# Designing a minibinder against a BrnT family toxin

The target is a BrnT family toxin from the Microgenomates group, possibly a single domain of it.

Target sequence: MTRIEINNLVWNDWNVEHVKKHGLTKRIIENAILNIKAFRYGYRARIVLICEFKGNFISIVVDRKTEGKYYIVTARSADRKERKLTI

Starting binder, 89 residues: MSEEDKEIARELLENAKEQAGGKMEKLKELEEKILKEMGSMSPINRAFNINDYLDKYRDELEKKFPGVFDDIELYYEVRAAILAGLLEQ

Backbone model:
């Protein structure tokens, strides 16, 4: 299982505001990313992480950066297809 | 509800209020209907299940806010207004 540490997440004002727009928070994302249930590779360096938070599934898109860092590109509540990956 | 859950719910409410753009009054009747249907759902679970209700009430939302599902800025304002109402109780 892929594990990502909170200290390796890259946050800036832009992606903090972006996840707030989707009804999430930095706090929710940091908690959810500790509980990855499934993942898939996306375009280029992106990974889609399907995480669980308090009985809910969250889709977190990260960009792999150098030195084990992961930039939070976006996040949203997981859709049906994404939830099926966790089975 | 744990103190952590209360802090999370408070944060979600504050963010939703900032994003609502003054649209909360038009949605009060719909919010009351949604809350009744959500039953005993916790505030955090209301936030995570809101999209199902936006989908269910799509026609009513489109009537109140023409073009809401084709305008991403308007969509997020309306969604935030509904969420704020669901979290305020």
């Amino acid at each position: 299982m892929t594990r990502i540490e909170i200290n390796n997440l890259v946050w800036n004002d832009w992606n903090v505001e972006h996840v707030k727009k989707h009804g999430l928070t930095k706090r929710i994302i940091e908690n959810a990313i500790l509980n990855i249930k499934a993942f898939r590779y996306g375009y280029r360096a992106r990974i889609v992480l399907i995480c669980e938070f308090k009985g809910n599934f969250i889709s977190i898109v990260v960009d792999r950066k150098t030195e084990g860092k992961y930039y939070i590109v976006t996040a949203r509540s997981a859709d049906r297809k994404e939830r099926k990956l966790t089975i | 509800m744990s103190e952590e859950d209360k802090e999370i719910a408070r944060e979600l409410l504050e963010n939703a209020k900032e994003q609502a753009g003054g649209k909360m009054e038009k949605l009060k009747e719909l919010e009351e209907k949604i809350l009744k249907e959500m039953g005993s759902m916790s505030p955090i679970n209301r936030a995570f299940n809101i999209n199902d209700y936006l989908d269910k009430y799509r026609d009513e939302l489109e009537k109140k806010f023409p073009g809401v599902f084709d305008d991403i800025e308007l969509y997020y304002e309306v969604r935030a207004a509904i969420l704020a109402g669901l979290l305020e109780q």

The target's site spans helices (including E17, K20–H22, I28 and R80), strands (F53, N56, I58, S77) and loops (L24, T25, K54). Every structure, gain, loss and tie below is a computational estimate, not a measurement. Each candidate mutates the working design, the best binder so far, and is compared with it.

## 1. D5E

Problem: Does D5E improve predicted affinity?

Solution: No, it drops. In helix 1, binder D5 forms a salt bridge with target K54. Glutamate keeps the charge but yields no reliable pose, so reach may matter.

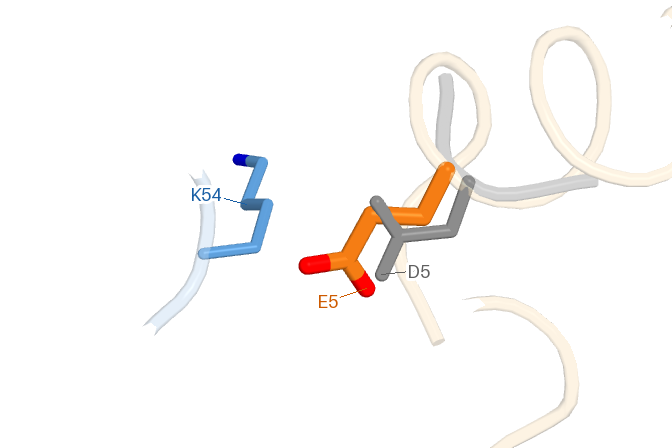
D5E beside target K54, with the old side chain gray, the new orange and target residues blue. Dashes in these pictures mark polar contacts in a single prediction; the text follows the consensus of the predictions, so the two can differ.

## 2. L12Y

Problem: If L12Y were made, would predicted binding suffer?

Solution: Yes, severely. Binder L12, in helix 1, rests against target I28. Tyrosine may be too bulky for this hydrophobic contact, though its placement is uncertain.

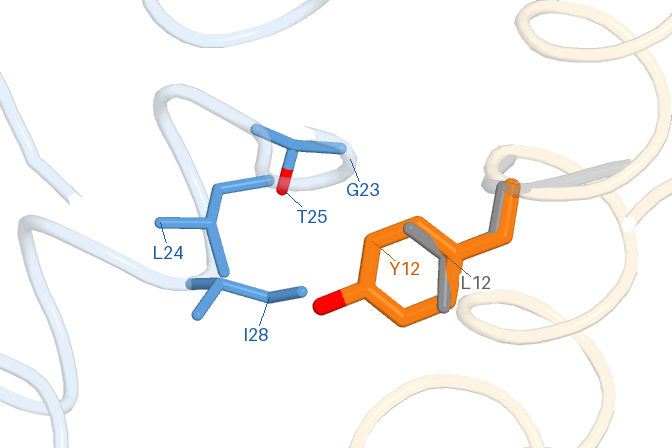
L12Y overlaid on the earlier pose, near target L24, T25 and I28.

## 3. L12A and F48Y

Problem: Are L12A and F48Y together bad news for predicted binding?

Solution: Yes, very bad. Binder F48, in helix 3, nestles among target L24, F53, N56 and I58. Adding a hydroxyl there while shortening L12 leaves no dependable pose, and either mutation could be responsible.

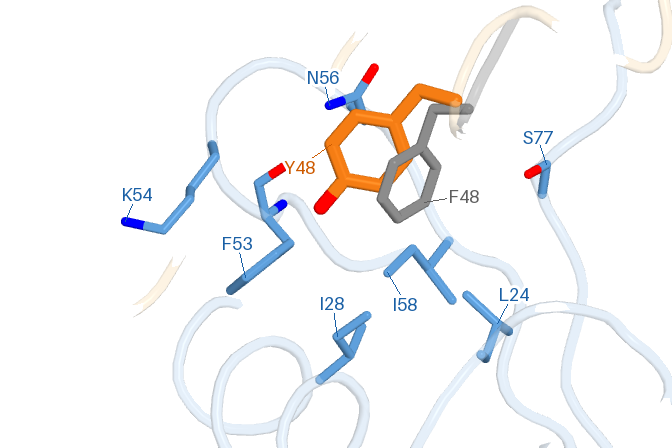
F48Y overlaid on the earlier pose, near target L24, F53, N56 and I58.

## 4. E4N and N15Q

Problem: What happens to binding with E4N and N15Q?

Solution: It likely goes down. In helix 1, binder E4 grazes target N31 and K54, while binder N15 lies against target K20. The candidate cannot be placed confidently, and the lost charge and added length cannot be judged separately.

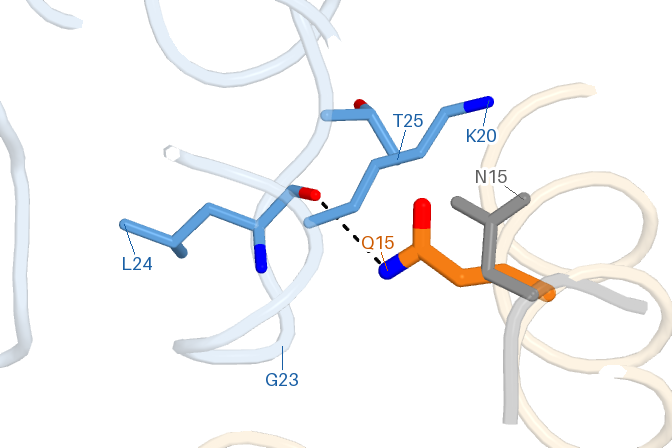
N15Q near target K20, G23, L24 and T25.

## 5. Y76F

Problem: Is Y76F predicted to bind at least as well as the working design?

Solution: No, it falls short. Binder Y76, in helix 4, contacts target K21 and H22, hydrogen-bonding to the latter. Phenylalanine's pose is uncertain, but the missing hydroxyl is a plausible cause.

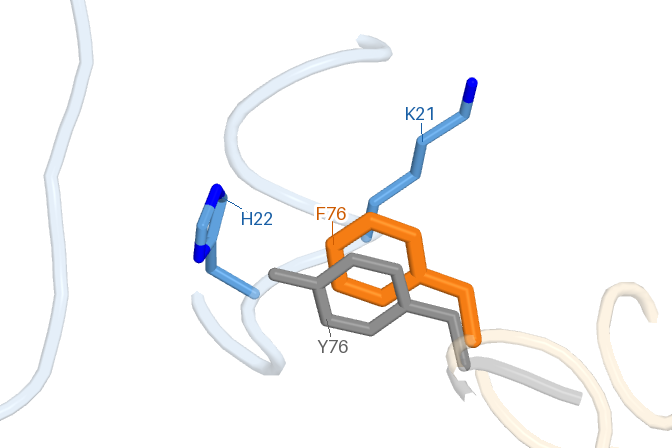
Y76F beside target K21 and H22.

## 6. E31A

Problem: Does E31A raise predicted affinity?

Solution: Yes, it improves. Neither side chain at this helix 2 position steadily touches the target, and binder Q19 loses a hydrogen bond to target K20's backbone. Contacts do not explain the gain, though alanine may stabilize the helix. E31A joins the working design.

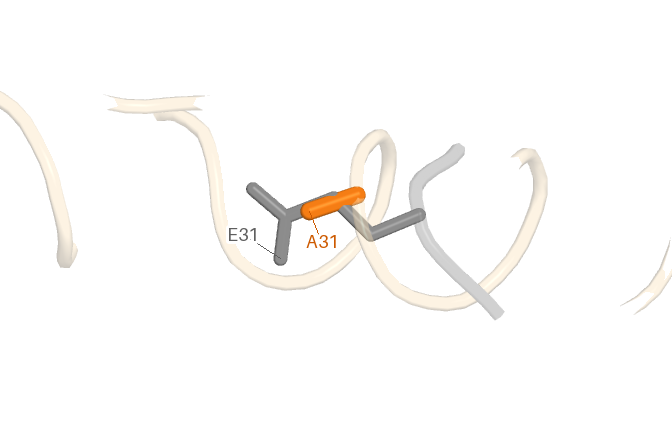
E31A, with no target residue close enough to draw.

## 7. F48M and K63E

Problem: Would F48M with K63E hurt predicted binding?

Solution: Yes, it suffers. Binder M48 keeps target L24 and N56, and its backbone hydrogen-bonds to target S77, but contacts with target F53 and I58 vanish. Binder Y76 also stops packing against target H22. Position 63, in helix 3, makes no lasting target contact either way.

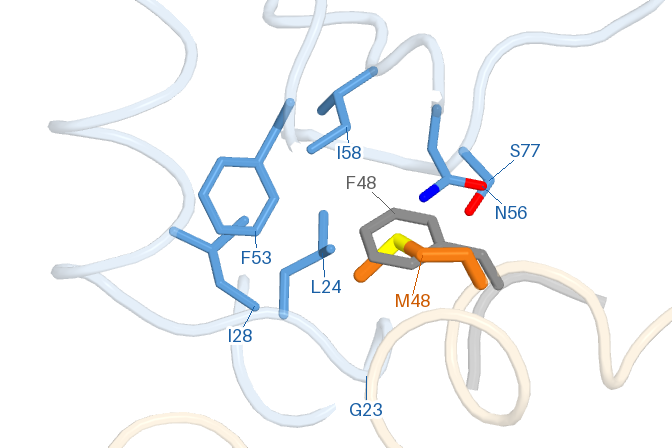
F48M near target L24, F53, N56, I58 and S77.

## 8. F48M

Problem: Is F48M alone bad news for predicted binding?

Solution: Yes, it is. Methionine touches target L24, I28, N56 and I58 and makes the backbone bond to target S77, but again misses target F53. A flexible chain seems a poor substitute for an aromatic ring here.

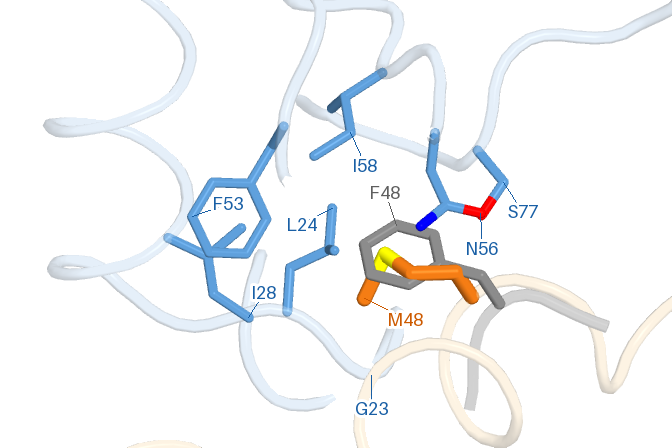
F48M near target L24, I28, F53, N56, I58 and S77.

## 9. L12G

Problem: What happens to binding in the L12G candidate?

Solution: It likely plummets. No trustworthy pose emerges. Glycine has no side chain to cover target I28 and may also loosen helix 1.

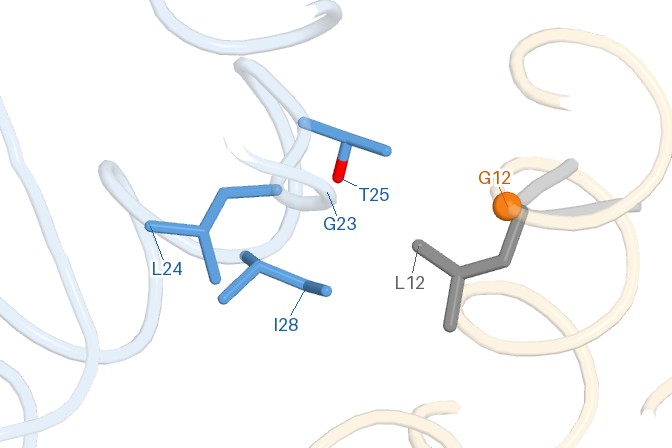
L12G overlaid on the earlier pose, near target L24, T25 and I28.

## 10. N51D

Problem: Does N51D at least match the working design's predicted binding?

Solution: Yes, and far surpasses it. In helix 3, binder N51 has no steady target contact, and aspartate only brushes target S77. Binder E11 loses its salt bridge to target R27, and binder Y76 its contact with target K21. These changes do not explain the gain, though negative charge may suit this basic site. N51D is kept.

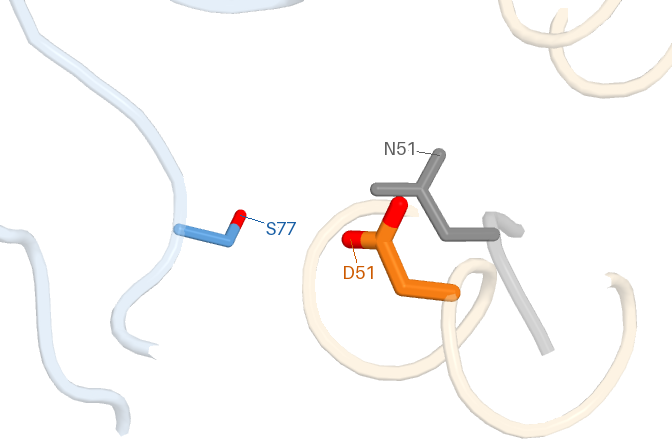
N51D beside target S77.

## 11. L12H and N15Q

Problem: Do L12H and N15Q improve predicted affinity?

Solution: No, it drops sharply. The binder's contacts with target I28 and K20 give way to an uncertain pose. The effects are inseparable, but every replacement of L12 accompanies a large loss, suggesting that leucine's size and hydrophobicity fit well.

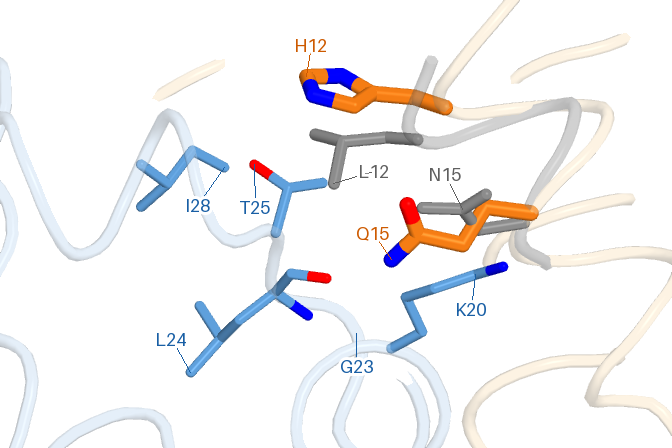
L12H and N15Q overlaid on the earlier pose, near target K20, L24 and I28.

## 12. N45A and F65E

Problem: If N45A and F65E were made, would predicted binding suffer?

Solution: No, it actually improves. In helix 3, alanine trades a hydrogen bond to target N56 for a glancing touch. Loop position 65 has no steady target contact before or after. Elsewhere, binder E11 regains its salt bridge to target R27, and binder D52 forms one with target R80. Neither mutation can take sole credit, and both are kept.

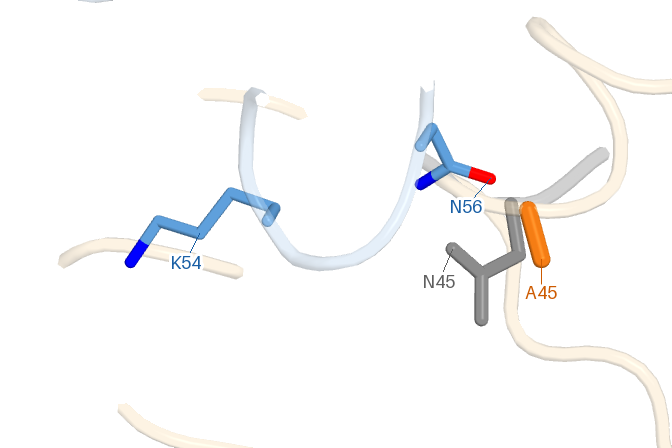
N45A near target K54 and N56.

## 13. Q19L

Problem: Is Q19L bad news for predicted binding?

Solution: Yes, very bad. Binder Q19, in helix 1, now hydrogen-bonds to target E17 and lies against target K20 and K21. Leucine keeps only the packing. Binder E11 and N15 lose hydrogen bonds too, so a polar network apparently unravels, outweighing new packing by binder D5 and I8.

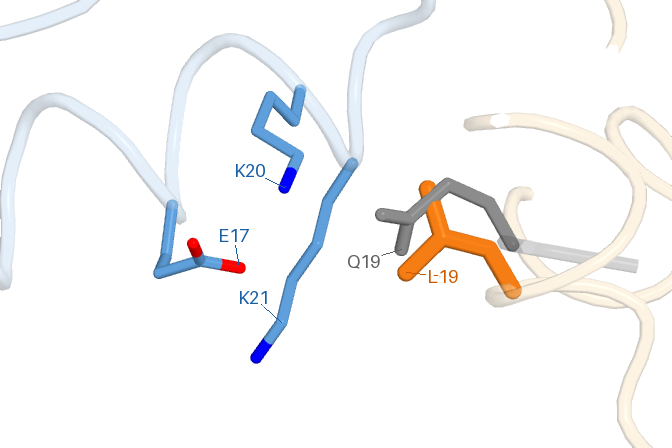
Q19L near target E17, K20 and K21.

## 14. E73D

Problem: What happens to binding with E73D?

Solution: It likely goes down. Binder E73, in helix 4, has no steady target contact, whereas aspartate forms a salt bridge with target K21. However, binder E11 loses its hydrogen bond to target T25. That loss, or aspartate's weaker helix preference, may outweigh the new bridge.

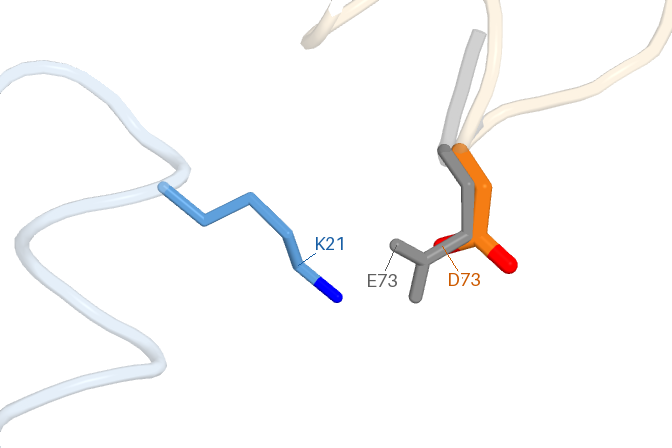
E73D beside target K21.

## 15. A45D

Problem: Is A45D predicted to be at least as good as the working design?

Solution: Yes, it roughly matches it. Aspartate restores a hydrogen bond to target N56, which alanine only skims. That bond seems to add little overall, and the working design keeps A45.

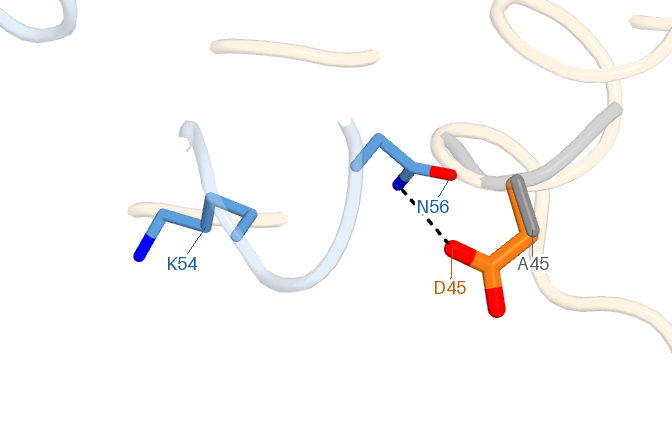
A45D near target K54 and N56.

## 16. Q19V

Problem: Does Q19V improve predicted affinity?

Solution: No, it drops. Valine retains target K21 but loses target E17 and K20, and binder E11 and N15 again shed hydrogen bonds. Both hydrophobic replacements point to a need for glutamine's polar tip, though contacts do not explain why valine costs less than leucine.

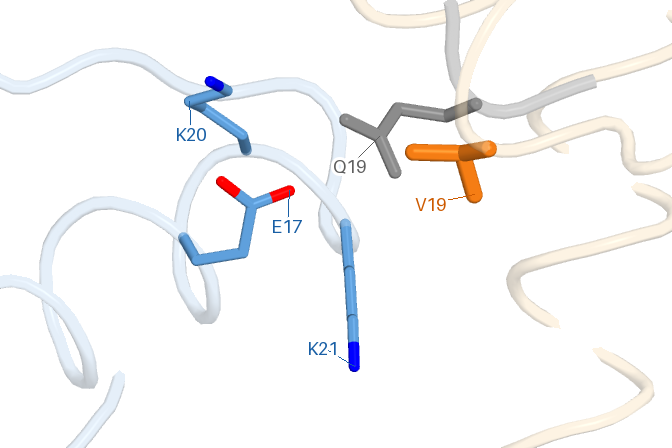
Q19V near target E17, K20 and K21.

## 17. N15A

Problem: Would N15A hurt predicted binding?

Solution: Yes, it suffers. Binder N15 hydrogen-bonds to the backbone of target K20 and L24, while alanine merely rests against K20. Binder E11 also loses target T25, and binder D52 loses target R80. The asparagine amide probably helps anchor helix 1.

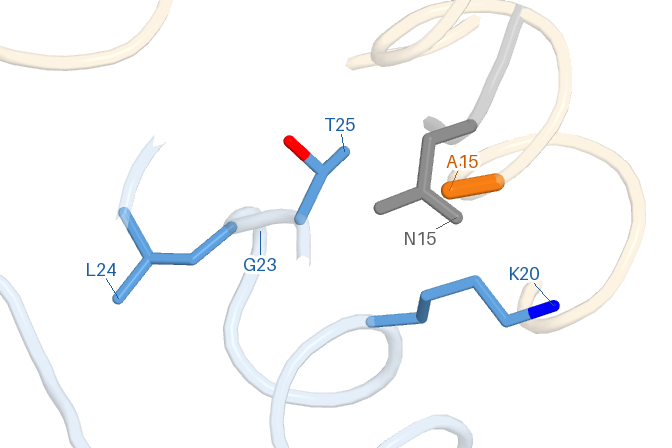
N15A near target K20, G23, L24 and T25.

## The final design

The best design, candidate 12, carries E31A, N45A, N51D and F65E. It is predicted to bind far better than the start, with a confidently modelled interface.

Final sequence: MSEEDKEIARELLENAKEQAGGKMEKLKELAEKILKEMGSMSPIARAFNIDDYLDKYRDELEKKEPGVFDDIELYYEVRAAILAGLLEQ

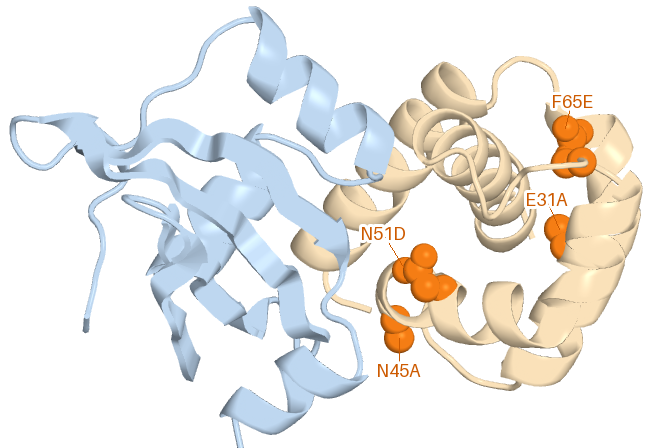
The final complex, with the target pale blue, the binder pale orange and side chains that differ from the start as orange spheres.

## What this target wants

The predictions favor two hydrophobic anchors on the binder: leucine at 12 against target I28, and phenylalanine at 48 among target L24, F53, N56 and I58.

Around them, they favor polar partners: binder N15 for the backbone of target K20 and L24, binder Q19 for target E17, and binder Y76 against target H22. Acidic binder residues meet the target's basic ones, with E4 and D5 at K54, E7 and E11 at R27, E18 at K20, and D52 at R80 and R83. Aspartate at binder position 51 gives the largest predicted gain despite little direct contact, while position 45 accepts alanine or aspartate.

The predictions argue against replacing binder L12 or F48, removing the polar groups at 15, 19 or 76, and assuming that charge-preserving swaps such as D5E and E73D are harmless.